Engineer: The target is large ribosomal subunit protein uL6 from Nitrosococcus oceani: MSRIADNPVSIPKGVEVTLSGDNDIKVKGAKGSLAFAIHPLIQVVQDGETLRFSAKSTDKRVNALRGTTRALINNMVQGVSQGFERRLQLVGVGYRAQLQGRKLVLSLGYSHPVEFTAPEGLTIEVPSPTEIIVKGYDKQQVGQAAANIRRFRPPEPYKGKGVRYADEVVVRKEAKKK

The starting design is a 72-residue minibinder: SKYDLKEVLYEFAQHVLIYLPILDFEIENEEDLQKFKEELEKIISEFEKGVNEYGLGEDEVDAIKDIVEMIN

The predicted pose of the binder on its target:
């Protein structure tokens, strides 16, 4: 197991954490608020401007649940303060994105356009016809929306045509890097 | 008992699914848990190859690795 679960979560300025008993955490910041019911075998303690996570049992399974709890609460803290975003790029001749109100309309070489409507809590931006940005304070929601948009036409392995994440490594070899 | 580590594992496995938007699994038995483990292993493998479908950080991948180990 990694030692990341031993590292405390930093609470940035402007984020308020409320711990109720052993089980409930609420995280409030500039972009919104999120709440989570912590499993009874995991203890979360605020120490100054940090949150620490301990297991109430020596069993390694409970320690792994501690790591999961830390990751989730860290995402809540970051989401309500900074927010999350995922950038997508369209690769291919004639592939275009357009925003019509809350509806994302994509031309991806199919016989008809495909559409994605942003749910509440998400903001979609189209800064250019080949770029899409998905934003929100709930990391799960942002990630799911970005994945669903990419799934309309994922990158193909030869020319890389399709919808890809801006930071994605397309699975194929680049020419002459050795 | 049902408050034992197996039920804790099932509960957190279901929560990881929701939290990491990977798949819509219902985990009701050991066979479902093994299939979930296989999907998590695929995510780890793809992350190490640079394919990060869900925008996971290293702390999230480490937590997924721990869940995979617990399912053993």
């Amino acid at each position: 197991m990694s030692r990341i679960a031993d590292n405390p979560v930093s609470i940035p300025k402007g984020v308020e954490v409320t711990l109720s008993g052993d089980n409930d955490i609420k995280v409030k910041g500039a972009k919104g608020s999120l709440a989570f019911a912590i499993h009874p075998l995991i203890q979360v303690v605020q120490d100054g401007e940090t949150l620490r996570f301990s297991a109430k049992s020596t069993d390694k399974r409970v320690n792994a649940l501690r790591g999961t709890t830390r990751a989730l609460i860290n995402n809540m803290v970051q989401g309500v303060s900074q927010g999350f975003e995922r950038r997508l790029q369209l690769v291919g001749v004639g592939y275009r994105a357009q925003l019509q109100g809350r509806k994302l309309v994509l031309s991806l070489g199919y016989s008809h356009p495909v559409e994605f409507t942003a749910p509440e809590g998400l903001t979609i931006e189209v800064p250019s016809p080949t770029e899409i940005i998905v934003k929100g304070y709930d990391k799960q929601q942002v990630g799911q929306a970005a994945a669903n948009i990419r799934r309309f036409r994922p990158p193909e392995p030869y020319k890389g045509k399709g919808v890809r994440y801006a930071d994605e490594v397309v699975v194929r070899k680049e020419a002459k890097k050795k | 008992s049902k408050y034992d580590l197996k039920e804790v594992l099932y509960e957190f496995a279901q929560h990881v699914l929701i939290y990491l938007p990977i798949l819509d699994f219902e985990i009701e038995n050991e066979e479902d848990l093994q299939k979930f483990k296989e999907e998590l292993e695929k995510i780890i493998s793809e992350f190490e190859k640079g394919v990060n479908e869900y925008g996971l950080g290293e702390d999230e991948v480490d937590a997924i690795k721990d869940i995979v180990e617990m399912i053993n």

Where does it sit?

Analyst: Its first helix lies across a largely nonpolar target patch that includes Phe36, Leu65, Thr68 and Leu72. The following loop reaches the target's Gln140 and Gln144, while acidic residues on the binder's third helix pair with the target's Arg70 and Lys139. All structures and outcomes here are computed predictions about the interface, not measurements.

Engineer: The first round is I22G, in the binder loop after helix 1. How does it fare?

Analyst: The calculation strongly favors it. The binder's Ile22 only grazes the target's Arg151, whereas Gly22 forms backbone hydrogen bonds to both Arg151 and Gln144. Removing the branched side chain probably lets the main chain settle against these polar groups. The change is kept.

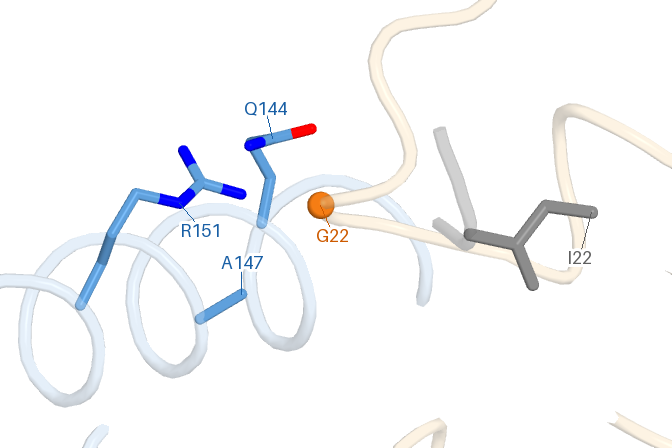
I22G beside target Gln144, Ala147 and Arg151, with the old binder laid onto the new pose, the old residue gray, the new orange and the target's blue. Dashes in these pictures mark polar contacts in a single prediction; only those that persist from model to model count as bonds in the text.

Engineer: What about G22L at the same position?

Analyst: It comes out about level with the best design so far. Leucine trades glycine's backbone hydrogen bonds for packing against the target's Ala147 and Arg151, and the binder's Glu53 gains a salt bridge to that arginine. There is evidently room for a side chain, so isoleucine's drawback may be its branching next to the backbone. Gly22 stays.

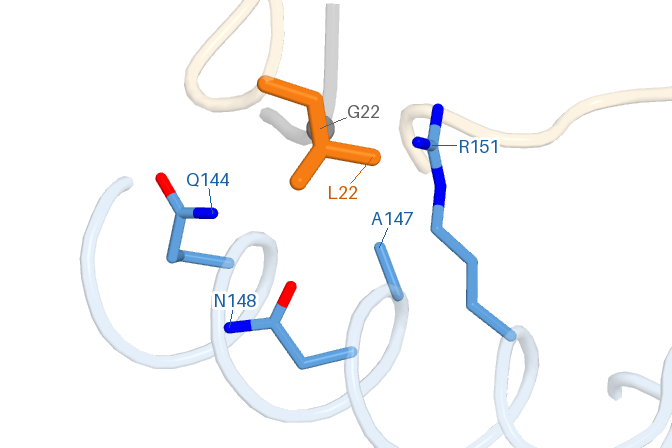
G22L with target Gln144, Ala147, Asn148 and Arg151.

Engineer: E11K reverses a charge on binder helix 1. What happens?

Analyst: The calculation has no real preference. Glutamate and lysine both rest against the target's His39 and Leu65, suggesting that the carbon stretch of the side chain matters more than its charged tip. The binder keeps Glu11.

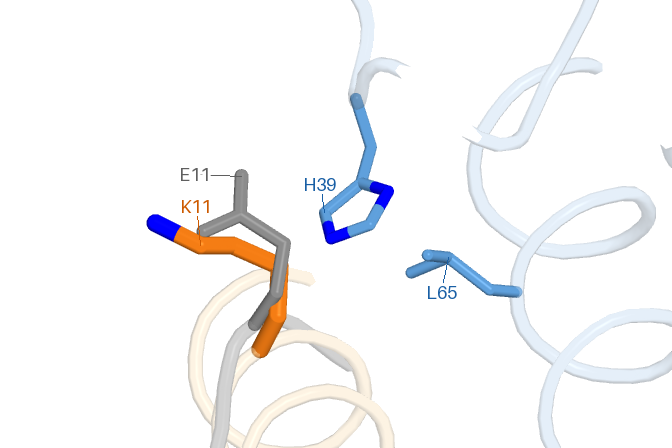
E11K with target His39 and Leu65.

Engineer: And L5K, near the start of that helix?

Analyst: That change is favored. Lysine preserves leucine's packing against the target's Asp59 and Arg61 and adds a salt bridge to that aspartate. The new pairing plausibly outweighs having Arg61's positive charge close by. The binder's Glu7 also gains a hydrogen bond to the target's His39. Lys5 joins Gly22 in the best design so far.

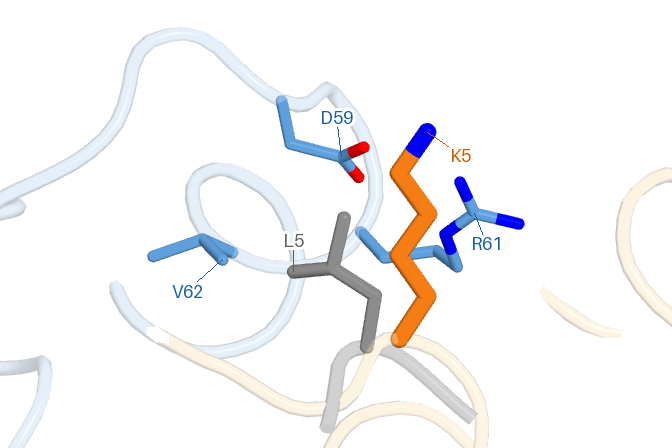
L5K with target Asp59, Arg61 and Val62.

Engineer: How does V8L do, a helical turn further along?

Analyst: It is disfavored. The binder's Val8 touches the target's Arg61 and Val62, but leucine retains only Val62, and the hydrogen bond from binder Glu7 disappears. The longer side chain may shift how the helix sits, so valine remains.

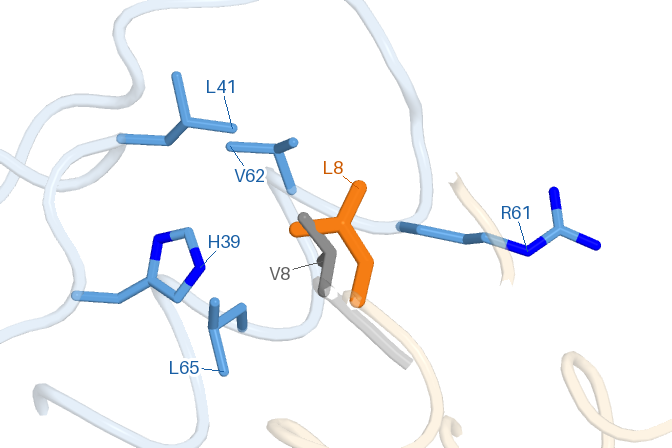
V8L with target His39, Leu41, Arg61, Val62 and Leu65.

Engineer: What does E7I do next door?

Analyst: The calculation strongly disfavors it. The binder's Glu7 lies against the target's His39 and hydrogen-bonds to it, while isoleucine has no polar group for that bond and hardly reaches the ring. The salt bridge from binder Lys5 to target Asp59 also goes, suggesting a disturbance along this end of the helix.

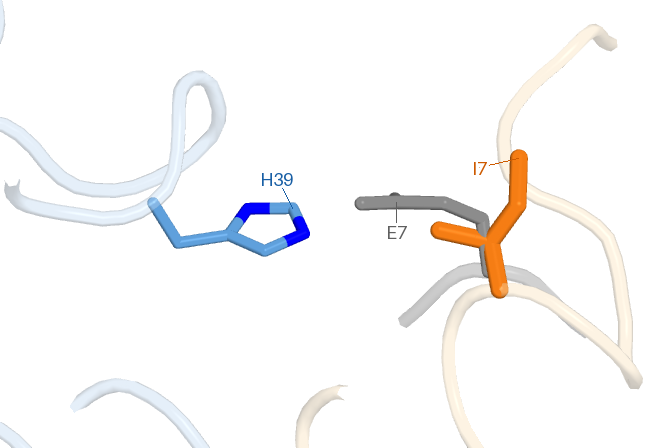
E7I with target His39.

Engineer: Back in the binder's loop, what about P21T?

Analyst: It is heavily disfavored. Pro21 sits against the target's Gly143, where the lack of a side chain allows a close approach. The threonine variant cannot be placed reliably, so its contacts are unknown. Proline's rigid ring may hold the loop in shape, and it is retained.

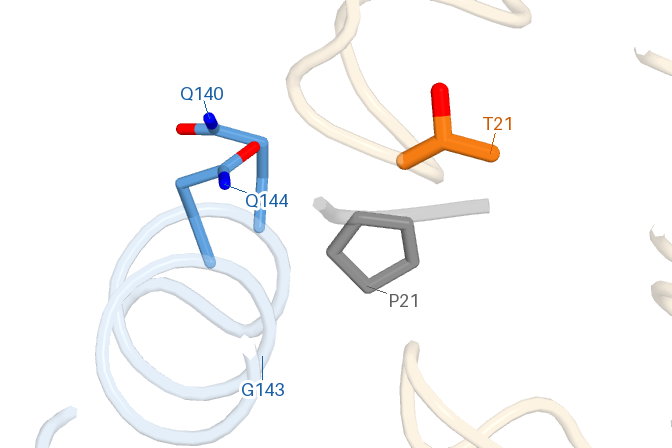
P21T with target Gln140, Gly143 and Gln144.

Engineer: Next is M70A, toward the end of binder helix 3. What is the result?

Analyst: This one is disfavored by the calculation. Methionine lies along the target's Lys60 and Arg61, whose long side chains offer nonpolar surface, and alanine reaches only Arg61. Helix 1 contacts rearrange too, so the cost may not be purely local. Met70 stays in this round.

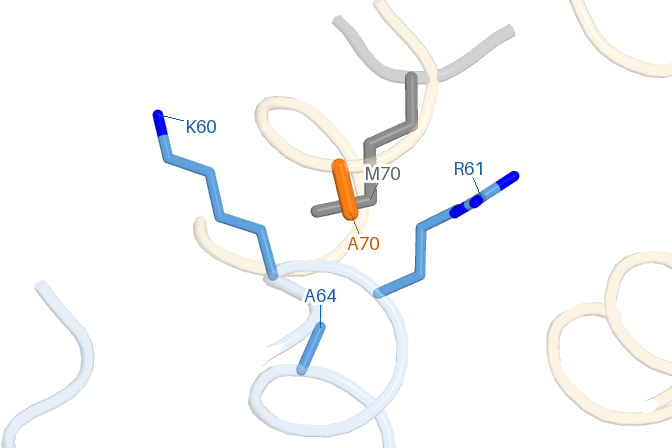
M70A with target Lys60, Arg61 and Ala64.

Engineer: How about E7W, a large aromatic residue on binder helix 1?

Analyst: It is disfavored by a wide margin. Tryptophan still leans on the target's His39, but glutamate's hydrogen bond is gone, and the binder's Phe12 exchanges target Thr68 for Arg61 and Leu65. Simply covering the histidine seems insufficient.

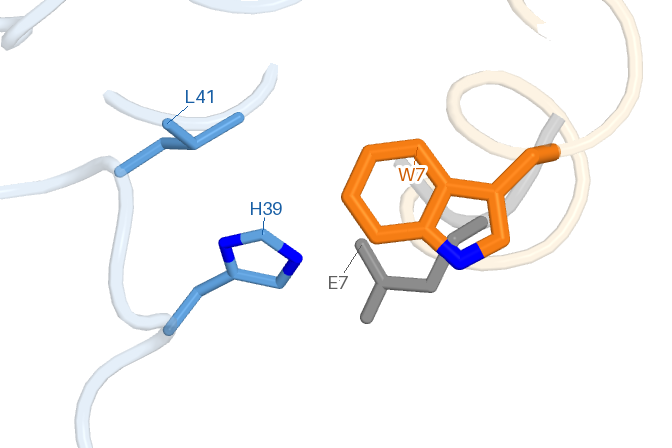
E7W with target His39 and Leu41.

Engineer: And E7H, with a smaller, polar ring?

Analyst: The calculation disfavors that as well. Histidine makes no lasting contact with the target. The binder's Glu11 takes up a hydrogen bond to target His39, but binder Lys5 loses its salt bridge. Isoleucine, tryptophan and histidine all give up the negative charge and the His39 bond at position 7, which may be why glutamate is preferred.

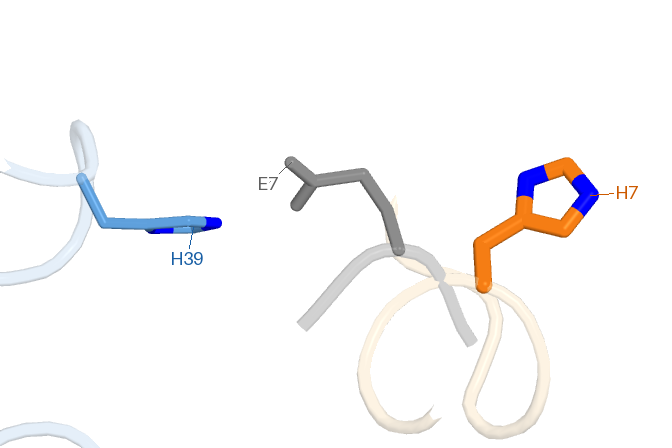
E7H with target His39.

Engineer: This round combines Y3K and G50R in binder loops, Y19S in helix 1 and D66Q in helix 3. How does the set fare?

Analyst: It is strongly disfavored and is not kept. The binder's Tyr19 covers the target's Thr68 and Leu72, whereas serine just brushes Leu72. Binder position 3 loses its packing with target Leu41, position 50 loses a faint contact with target Val169, and position 66 gains one with target Ala64. Lost aromatic packing is a plausible cause, but no single change can be blamed.

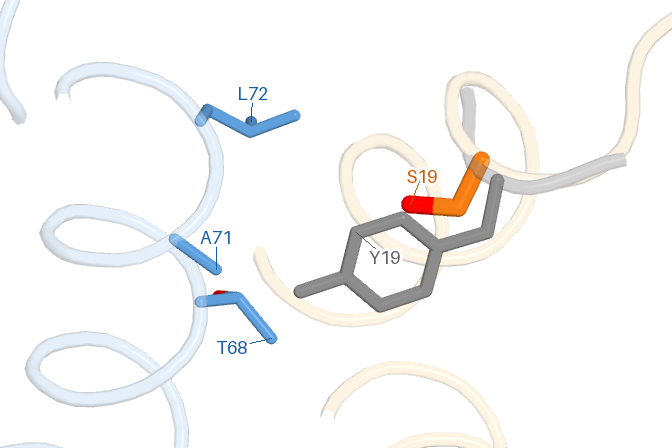
Y19S with target Thr68, Ala71 and Leu72.

Engineer: What about Y3K with K5H and Y19R in helix 1 and E58Y in helix 3?

Analyst: That combination is also heavily disfavored. It replaces the binder's Tyr3, Lys5 and Tyr19, which all touch the target, and Glu58, which has no stable partner there. The prediction gives no dependable placement for the variant, so new contacts cannot explain the result. The best design so far still carries just I22G and L5K.

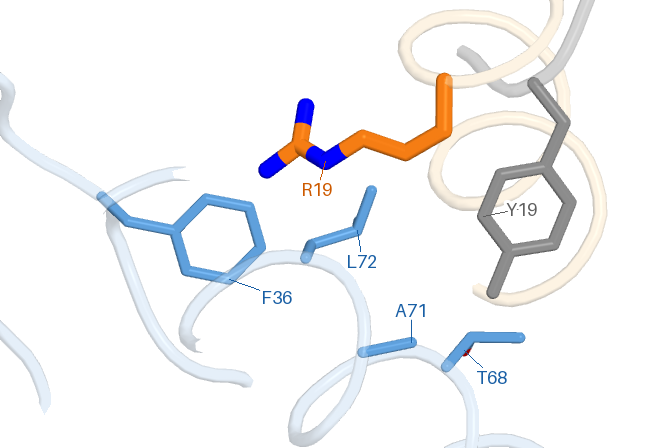
Y19R with target Phe36, Thr68, Ala71 and Leu72, the variant laid onto the earlier design's pose.

Engineer: F12A removes a ring from the middle of binder helix 1. What follows?

Analyst: The calculation favors it. Phenylalanine contacts the target's Ala64 and Thr68, while alanine meets Leu65. The binder's Val8 now reaches that leucine too, and its Tyr19 regains a hydrogen bond to the backbone of target Thr68. A small side chain may let the helices nest more comfortably. Ala12 is carried forward.

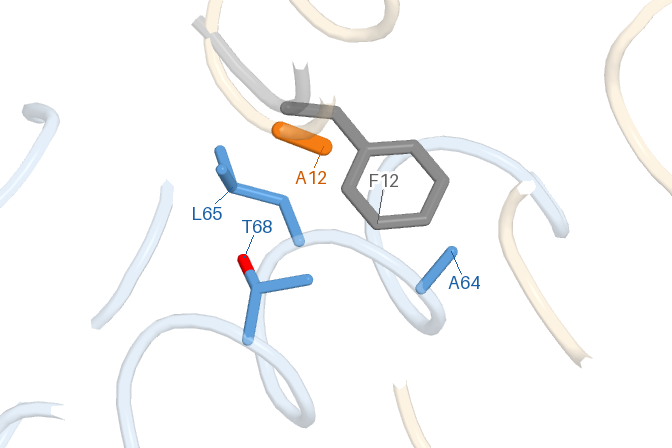
F12A with target Ala64, Leu65 and Thr68.

Engineer: Now K6Q and Y19L in binder helix 1 come with I67V and M70A in helix 3. How do they do?

Analyst: Together they are favored, and all four are kept. The binder's Gln6 hydrogen-bonds to the target's Arg61, where Lys6 had no lasting contact. Binder Leu19 gives up tyrosine's contacts with target Thr68 but stays on nonpolar Ala71 and Leu72. Binder Val67 only skims target Ala64 and Thr68, a lighter touch on Thr68 than isoleucine's, and here binder Ala70 retains both target Lys60 and Arg61. Credit cannot be divided, and since M70A alone was disfavored earlier, it may merely be tolerated.

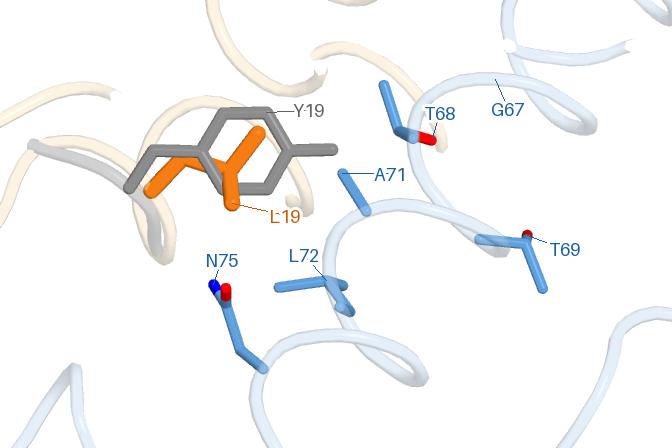
Y19L with target Thr68, Ala71, Leu72 and their neighbours.

Engineer: What does E11V do on helix 1 of that design?

Analyst: It is neither favored nor disfavored. Valine meets the target's His39 and Leu65 just as glutamate does. As with lysine, this suggests that the position supplies packing without needing a particular charge. Glu11 stays.

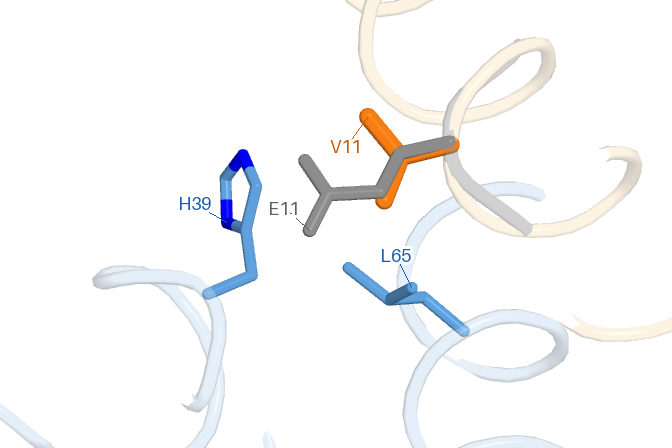
E11V with target His39 and Leu65.

Engineer: Which design is best overall?

Analyst: The one carrying L5K, K6Q, F12A, Y19L, I22G, I67V and M70A. The calculation strongly favors it over the start, and its interface is predicted with confidence.

Its sequence is: SKYDKQEVLYEAAQHVLILLPGLDFEIENEEDLQKFKEELEKIISEFEKGVNEYGLGEDEVDAIKDVVEAIN

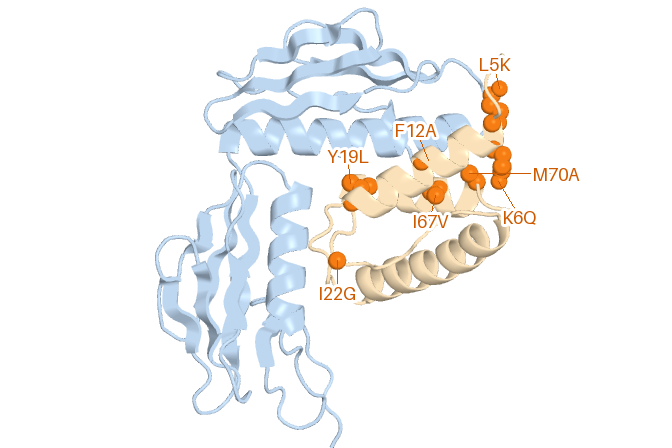
The whole final complex, target pale blue and binder pale orange, with side chains that differ from the start as orange spheres.

Engineer: So what does this target want from a binder?

Analyst: The predictions favor a first helix with compact side chains, Val8 and Ala12, against the target's Leu65, followed by larger ones, His15, Ile18 and Leu19, around its Leu72. Near the target's Asp59 and Arg61, they favor long polar residues such as the binder's Lys5 and possibly Gln6. In the binder's loop, they favor Pro21 and either glycine or leucine at 22. The binder's acidic Asp24, Asp59 and Glu60 pair with the target's Arg151, Arg70 and Lys139, though no round tests them.

Binder position 11 is tolerant. The predictions argue against isoleucine at 22, leucine at 8, phenylalanine at 12 and threonine at 21, and against replacing Glu7, even though it is not among the final design's main contacts. Serine or arginine at 19 and lysine at 3 also look unpromising, but that evidence comes only from combined changes.